# Engineering a nanobody against a DUF3617 domain-containing protein

The target was a DUF3617 domain-containing protein from Aurantiacibacter.

Target sequence: MDERVLIARADTLPRPQPGLYRTTNTLVSFAMADPGPADEAFARENLRTGIESQGEHCITAAQAARGYRPMLEAMNEDQCRFDRFDVDGERAAAEIDCGQQGAATMQIAMTMTARATSSRMESRVVQTGPDVPGQRLELVRLTESERIGECPAPAPPQAAAPG

Starting nanobody, numbered sequentially rather than by an antibody scheme: QVQLVEYGGGSVQAGGYLRLSCVASGSTISSLGVGWYRQAPGKERELVASISSDGSTNYADSVKGRFTISRDNAKNTVYLQMNSLKPEDTAVYYCAALDVSKLVLFYWGQGTQVTVSS

In silico complex, binder last:
């Protein structure tokens, strides 16, 4: 799908209000087809420690004005492309094909609800092929963001050390 | 693309020692989960040791107390120290990495042969 079409559709989503946001990432589910016990344990431990997180970040007025464009630009890079991207009001849905990753293929189905002070994105990732233990794995990741206040004032510029 | 290359395989007598190295390029090893797998002829590939990005380690029961996995971030390398080797440890050893930052990608090295004779 053409990047300009993606951006035009993304621009119809409600933009986030500037402010301080808390973002939480959760591993909702994980499954492998016909896994050995060690393969499942290896993947589960790394998925848990690598996906599950909580952090805070500031969205400035300039960043808010760009809406979700930066996210689409990053995802449309390299070997991933959008096969579908639909926006209806506060809701978006996408299907993304990331092609060959070694001897595996990766496909992502994403749904999102975007509001002025919150967002919720659910991503279903499926990988298949001989390099994938059990030849197929699937996970569901949930990303939730909520505005929790104002951005902190910028720290004063720090004087150059050997000024 | 992450690339993994194994070093350190070879032939040793039972009771001997080997240290395998898994050198990564294309990504920082500290952001990856890394596992050592082995596959003996006619058998399924099995995980023998792993180290997660936070430093947690795990071992198969068959190698506990004999094998040690470790990471050297400065050299972008994960090691498998194999002590008290037995003939049943004979296998091709593979390094594998899991990069969850890029939506769960598995990367595999080409493998290195370890042969333990009685």
């Amino acid at each position: 799908m053409d990047e300009r079409v993606l951006i035009a559709r993304a621009d119809t989503l409600p933009r986030p209000q500037p402010g301080l946001y808390r973002t939480t990432n959760t591993l909702v589910s994980f499954a492998m087809a016909d896994p050995g016990p060690a393969d499942e344990a290896f993947a589960r431990e790394n998925l848990r420690t690598g996906i599950e997180s909580q952090g805070e970040h500031c969205i400035t007025a300039a960043q808010a004005a760009r809406g979700y464009r930066p996210m689409l630009e990053a995802m449309n890079e390299d070997q991933c492309r959008f096969d579908r991207f639909d926006v209806d009001g506060e809701r978006a849905a996408a299907e993304i094909d990331c092609g060959q990753q070694g001897a595996a293929t990766m496909q992502i189905a994403m749904t999102m609800t975007a509001r002025a002070t919150s967002s919720r994105m659910e991503s279903r990732v499926v990988q298949t092929g001989p390099d994938v233990p059990g030849q197929r794995l699937e996970l569901v990741r949930l990303t939730e963001s909520e505005r929790i206040g104002e951005c902190p004032a910028p720290a004063p510029p720090q004087a150059a050390a050997p000024g | 693309q992450v690339q993994l290359v194994e070093y350190g395989g070879g032939s040793v007598q039972a009771g001997g020692y080997l240290r395998l190295s898994c050198v990564a390029s294309g990504s920082t090893i500290s952001s990856l989960g890394v596992g050592w797998y082995r596959q003996a002829p006619g058998k399924e590939r099995e995980l023998v040791a792993s180290i997660s990005s936070d430093g947690s380690t795990n071992y198969a029961d068959s190698v506990k107390g004999r094998f040690t996995i470790s990471r050297d971030n400065a050299k972008n390398t994960v090691y498998l120290q194999m002590n008290s080797l037995k003939p049943e440890d004979t296998a091709v050893y593979y390094c594998a990495a899991l990069d969850v930052s890029k939506l769960v990608l598995f990367y595999w090295g080409q493998g290195t042969q370890v042969t333990v004779s009685s």

All structures and outcomes described here were computed predictions, not laboratory measurements.

## Mutant 1: Gly33Asn

Gly33, in the binder's first complementarity-determining region (CDR1), only brushed the target's Phe42 and Asn46. The predicted verdict on Gly33Asn was a loss, and the starting design remained the template. The mutant could not be placed on the target with confidence, so its contacts offered no explanation. There may have been too little room for a side chain beside the target's helix.

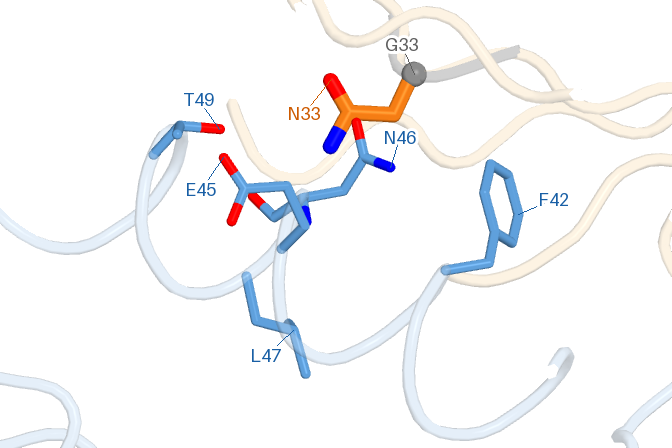
Gly33Asn laid onto the template's pose near target Phe42 and Asn46, with the old residue in gray, the new one in orange and target residues in blue. Only one of the repeated predictions is pictured each time, with dashes for its possible hydrogen bonds; some don't hold up in repeat predictions, and the text doesn't count them.

## Mutant 2: Ser53Ile, Ser56Arg, Val100Thr and Phe106Trp

In CDR2, Ser53 grazed target Asn46 and Thr49, while Ser56 had no steady partner. In CDR3, Val100 rested on target Leu47 and Gly50, and Phe106 on target Phe42, Pro133 and Leu137. The binder was modified through all four swaps, and its predicted affinity rose, making this mutant the template.

Ile53 formed a backbone hydrogen bond with target Asn46 and leaned on Thr49, and Arg56 made a salt bridge with target Glu45. Thr100 kept valine's contacts, while Trp106 stayed against target Phe42 and Pro133 and hydrogen-bonded to Gln127. Packing against target Ala43 and Leu137 was lost. A better-anchored CDR2 plausibly helped, but no single swap could be credited.

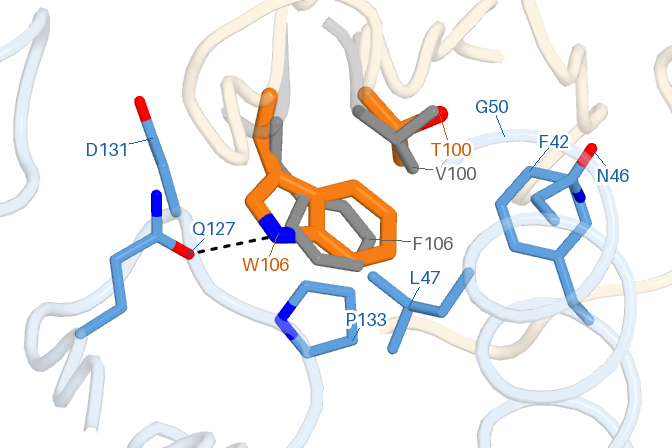
Phe106Trp and Val100Thr with target Phe42, Leu47, Gly50, Gln127 and Pro133.

## Mutant 3: Leu98Tyr

Leu98, near the start of CDR3, lay against the ring of target Phe42. For this binder, Leu98Tyr was predicted to hinder binding severely, and the swap was dropped. No reliable pose emerged. Tyrosine's long, rigid ring and polar hydroxyl may have been hard to fit into the space leucine had occupied.

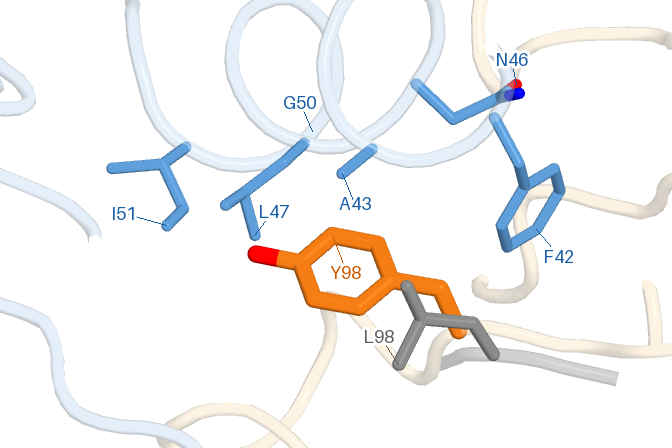
Leu98Tyr with target Phe42, Ala43, Asn46 and Leu47.

## Mutant 4: Leu98Phe

The same leucine, a partner of target Phe42, was replaced by an aromatic residue without a hydroxyl. Should the binder carry Leu98Phe, the prediction ran, its affinity would fall. The template kept leucine.

Phe98 met target Ala43, Asn46 and Leu47 instead of Phe42, and contacts changed along CDR3. Binder Leu103 traded target Met106 for Ile108, binder Leu105 left target Gln101, and a backbone hydrogen bond to target Gln127 passed from Val104 to Trp106. The ring probably fitted only by disturbing the loop.

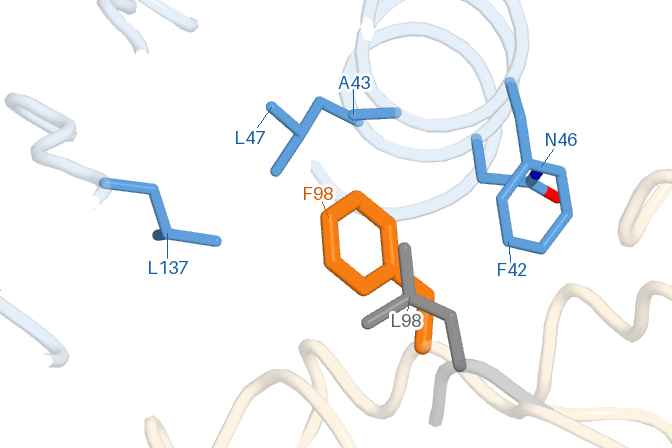
Leu98Phe among target Phe42, Ala43, Asn46, Leu47 and Leu137.

## Mutant 5: Leu98Gln

This swap put a polar amide where Leu98 had touched target Phe42. Compared with the template, the Leu98Gln mutant was expected to bind more weakly, and it was set aside.

Gln98 hydrogen-bonded to target Asn46 through backbone and side chain and rested on target Leu47. Binder Gly33 also bonded to that asparagine, and CDR3 added packing against target Leu139 and Met106. These gains apparently did not repay the loss of leucine's hydrophobic contact with Phe42.

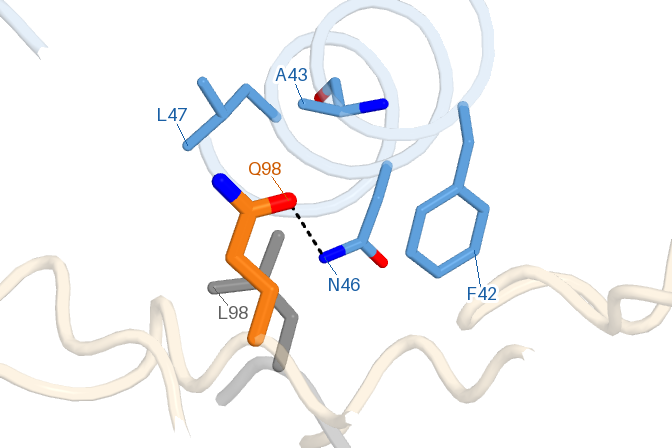
Leu98Gln beside target Phe42, Asn46 and Leu47.

## Mutant 6: Leu98Thr

Here a shorter, beta-branched residue replaced Leu98 next to target Phe42. The computed verdict on Leu98Thr was a large loss, leaving the template unchanged. Thr98 only skimmed target Asn46 and Leu47 and was probably too short to reach Phe42. Together, the swaps at this position suggested a need for both the shape and the nonpolar character of leucine.

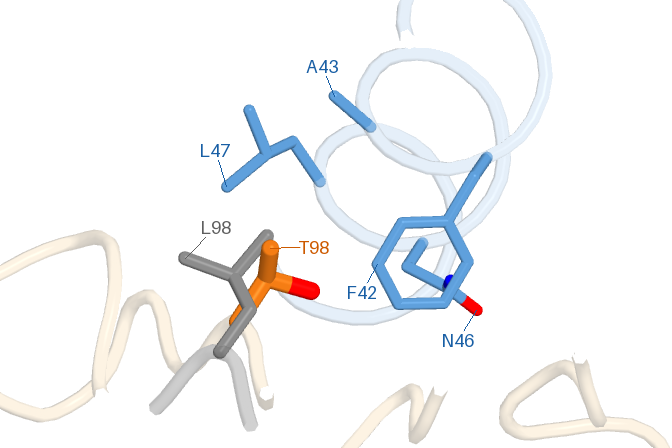
Leu98Thr with target Phe42, Asn46 and Leu47.

## Mutant 7: Gly35Ser, Ser52Arg, Leu98Phe and Thr100Val

Gly35 in CDR1 lightly touched target Phe42, as Ser52 in CDR2 did target Glu45 and Asn46. Leu98 sat against target Phe42, and Thr100 against target Leu47 and Gly50. When the binder was modified through these four swaps, its predicted affinity fell sharply, and none was kept.

The complex could not be modelled with confidence. Leu98Phe had been unfavorable alone and may have contributed, but the effects of the other swaps could not be separated.

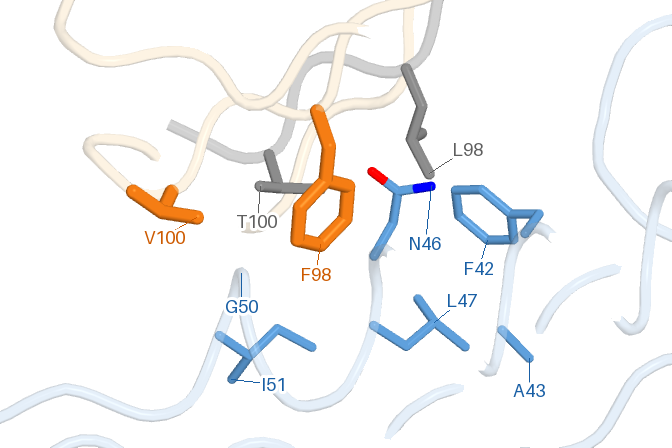
Thr100Val and Leu98Phe with target Phe42, Asn46, Leu47 and Gly50.

## Mutant 8: Lys102Gly

Lys102 in CDR3 made only glancing contact with target Asp78 and Arg141. For this binder, Lys102Gly was predicted to help binding, and the mutant became the template.

The new glycine merely grazed target Arg141, so the contacts did not explain the gain. Removing a positive charge near that arginine may have eased repulsion, or glycine may have let the loop turn with less strain.

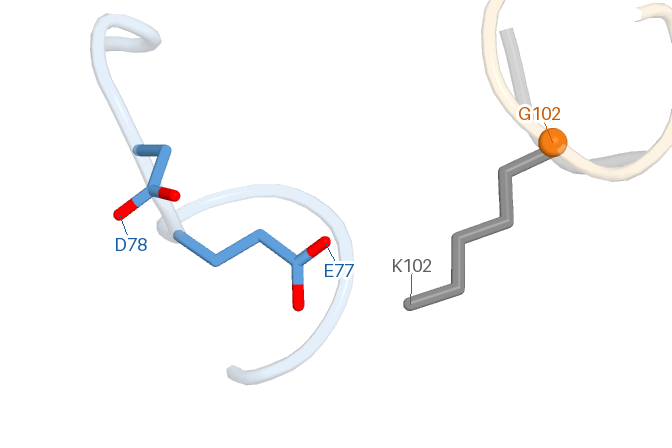
Lys102Gly near target Glu77 and Asp78.

## Mutant 9: Asp54Asn

Asp54 in CDR2 held its negative charge close to that of target Glu45. Were the binder to carry Asp54Asn, its modelled affinity would hold about steady, so the template retained aspartate.

Asn54 hydrogen-bonded to target Glu45, binder Ser52 settled against the same glutamate, and binder Leu103 reached target Asp78. These changes looked favorable, but may have been worth little if water already screened the two charges.

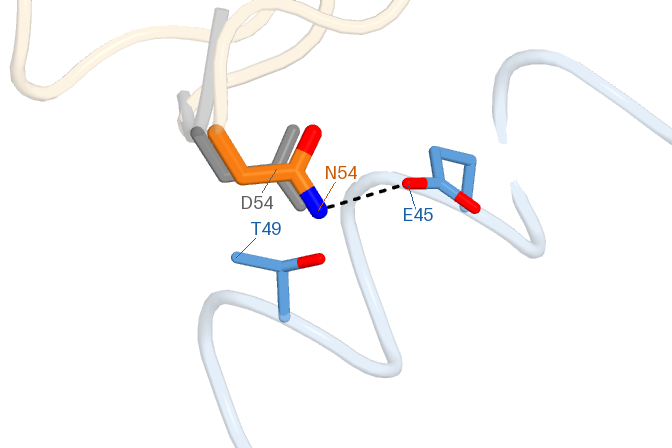
Asp54Asn with target Glu45 and Thr49.

## Mutant 10: Ser52Asp

Ser52 in CDR2 lay just within reach of target Glu45 and Asn46. The Ser52Asp mutant was expected to bind less tightly than the template and was not adopted. Asp52 brought another negative charge close to target Glu45, in addition to binder Asp54. The repulsion probably outweighed a new contact between binder Leu98 and target Asn46.

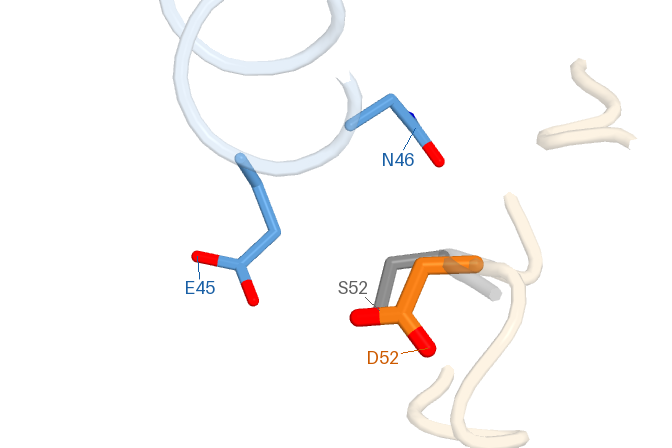
Ser52Asp beside target Glu45 and Asn46.

## Mutant 11: Gly33Asp

This swap added a carboxylate to CDR1 where Gly33 had skimmed target Phe42 and Asn46. The predicted verdict on Gly33Asp was a heavy loss, and glycine stayed. As with asparagine, no dependable pose was found. Crowding could account for both results, with the cost of burying a charge perhaps making aspartate worse.

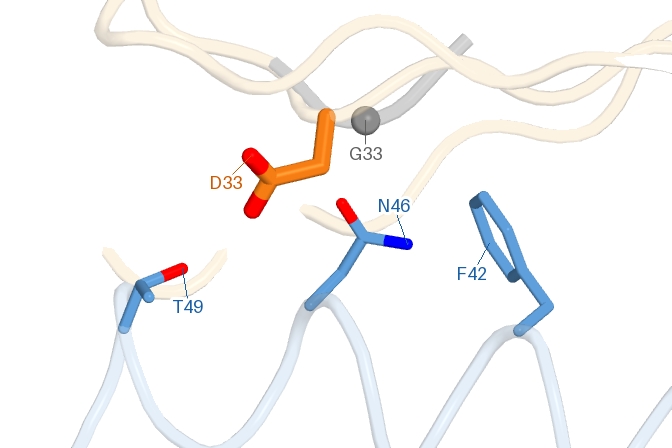
Gly33Asp with target Phe42, Asn46 and Thr49.

## Mutant 12: Ile53His

Ile53 in CDR2 made a backbone hydrogen bond with target Asn46 and rested on Thr49. With the binder modified through Ile53His, its computed affinity fell, and the template kept isoleucine.

His53 hydrogen-bonded to target Thr49 but lost both earlier interactions. Binder Arg56 came near the like-charged target Arg48. These costs seemed to exceed the value of new contacts from binder Leu98 to target Leu47 and from binder Thr100 to the backbone of target Gly50.

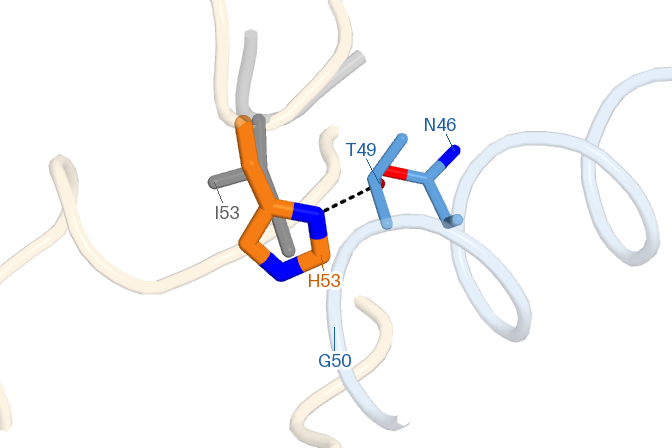
Ile53His with target Asn46, Thr49 and Gly50.

## Mutant 13: Gly35Leu

Gly35 in CDR1 had only faint contact with target Phe42. For this binder, Gly35Leu was predicted to hinder binding greatly, and it was discarded.

The pose shifted, leaving Leu35 without a steady partner. Binder Trp106 came off target Phe42, and Val104 lost both its packing against target Leu47 and its backbone hydrogen bond to Gln127. Glycine had probably left space that the target's phenylalanine needed.

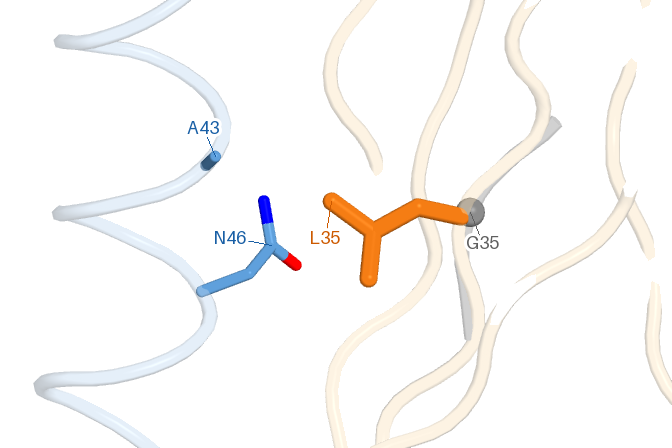
Gly35Leu near target Ala43 and Asn46, with the old binder laid onto the new pose.

## Mutant 14: Leu105Arg

Leu105 in CDR3 touched target Met106 and Gln127 only lightly. Should the binder carry Leu105Arg, the prediction indicated, its affinity would rise. The swap entered the template.

Arg105 formed a salt bridge with target Asp78 and both lay against and hydrogen-bonded to Gln101. Binder Leu103 gained contact with the same two residues, and framework Arg45 paired with target Asp131, although Trp106 left target Ala43. A long, positive side chain apparently suited this polar, acidic patch better than leucine had.

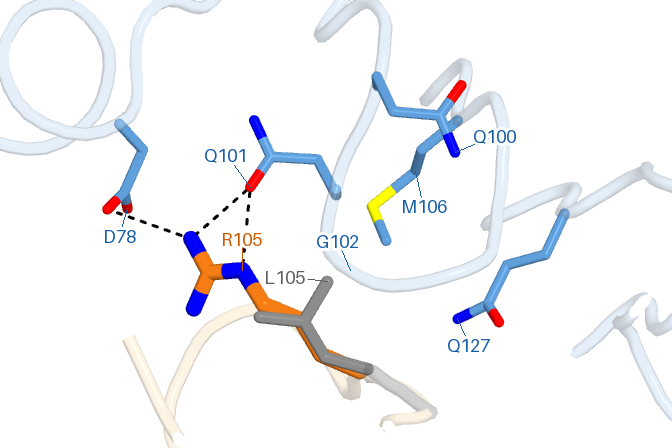
Leu105Arg with target Asp78, Gln101, Met106 and Gln127.

## Mutant 15: Ile51Met, Ser52Asn, Ile53Asn and Arg105Ser

In CDR2, Ile51 brushed target Phe42, Ser52 brushed target Asn46, and Ile53 engaged target Asn46 and Thr49. Arg105 in CDR3 held target Asp78 and Gln101. Carrying all four swaps, the mutant was expected to bind far more weakly than the template, which was retained.

Met51 and Asn52 made only marginal contacts, while Asn53 kept the backbone bond to target Asn46 and added a hydrogen bond to Thr49. Ser105 lost arginine's salt bridge and hydrogen bond, and the pairing of binder Arg45 with target Asp131 also disappeared. Arg105Ser was therefore a likely contributor, though its effect was not isolated.

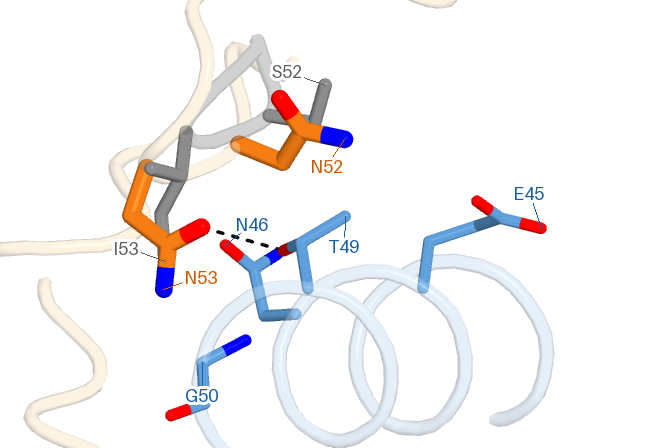
Ile53Asn and Ser52Asn with target Glu45, Asn46 and Thr49.

## Mutant 16: Gly35Asp

An acidic side chain was introduced at Gly35, on the fringe of target Phe42. The computed verdict on Gly35Asp was a large loss, and the template stood.

Asp35 pressed against target Phe42. CDR3 gained contacts with target Gly50, Ile51 and Met75, but framework Tyr37 lost its hydrogen bond to target Asp39, and Ile53 lost its backbone bond to target Asn46 and its packing against Thr49. Since leucine had also fared badly here, bulk itself was the probable difficulty.

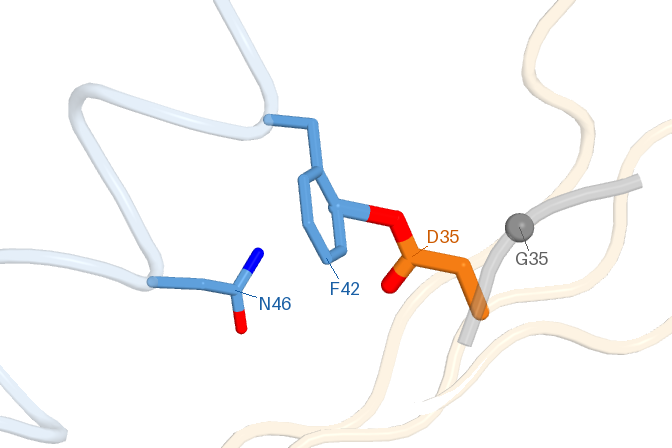
Gly35Asp beside target Phe42 and Asn46.

## Mutant 17: Ser50Met

Ser50, at the start of CDR2, sat against target Phe42. The binder was modified through Ser50Met, and its predicted affinity fell, so serine was kept.

Met50 touched target Phe42 and Glu45, and binder Leu98 gained packing against Phe42. The contacts did not explain the decline, although a long, flexible side chain may have been costly to confine there.

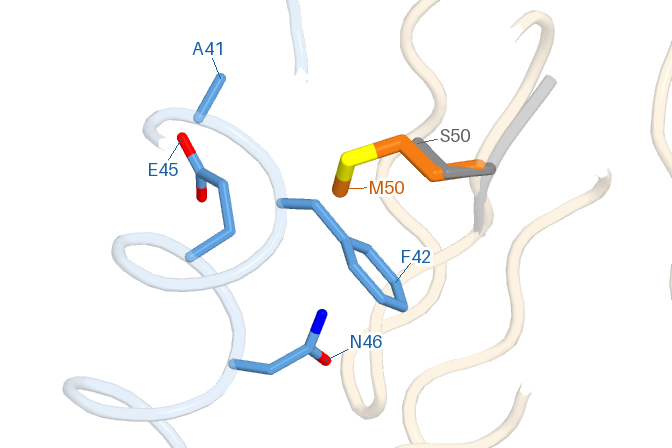
Ser50Met with target Ala41, Phe42, Glu45 and Asn46.

## The best design

Mutant 14 was the best overall and was predicted to bind far better than the starting nanobody, with a confidently modelled interface. It carried Ser53Ile, Ser56Arg, Val100Thr, Lys102Gly, Leu105Arg and Phe106Trp.

Final sequence: QVQLVEYGGGSVQAGGYLRLSCVASGSTISSLGVGWYRQAPGKERELVASISIDGRTNYADSVKGRFTISRDNAKNTVYLQMNSLKPEDTAVYYCAALDTSGLVRWYWGQGTQVTVSS

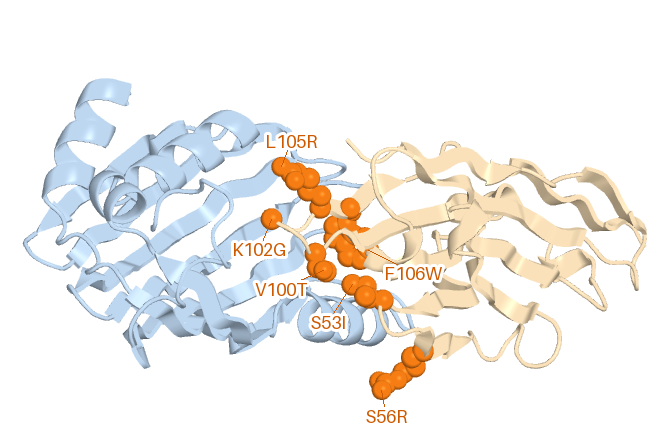
The whole final complex, with the target in pale blue, the binder in pale orange and the side chains that differ from the start as orange spheres.

## What this target wants from a binder

The predictions favored a binder that surrounded target Phe42 without crowding it. Binder Leu47, Leu98 and Trp106 supplied hydrophobic surfaces, while the small Ser50, Gly33 and Gly35 appeared to leave room for the ring and its helix. Along that helix, the favored design placed nonpolar Ile53 against target Asn46 and Thr49, positive Arg56 against Glu45, and compact Thr100 against target Leu47 and Gly50.

In CDR3, the predictions preferred glycine to lysine at position 102, and arginine at 105 facing target Asp78 and Gln101. Nonpolar Leu103 and Val104 covered target Met106 and Leu139, respectively. The framework added polar contacts, from Tyr37 to target Asp39 and from Arg45 and Trp108 to target Asp131.

The predictions disfavored added bulk at binder positions 33, 35 and 50, aromatic or polar replacements for Leu98, histidine at 53, and a negative charge at 52 beside target Glu45. Extra contacts alone were a poor guide, since several mutants gained them and were still predicted to bind more weakly.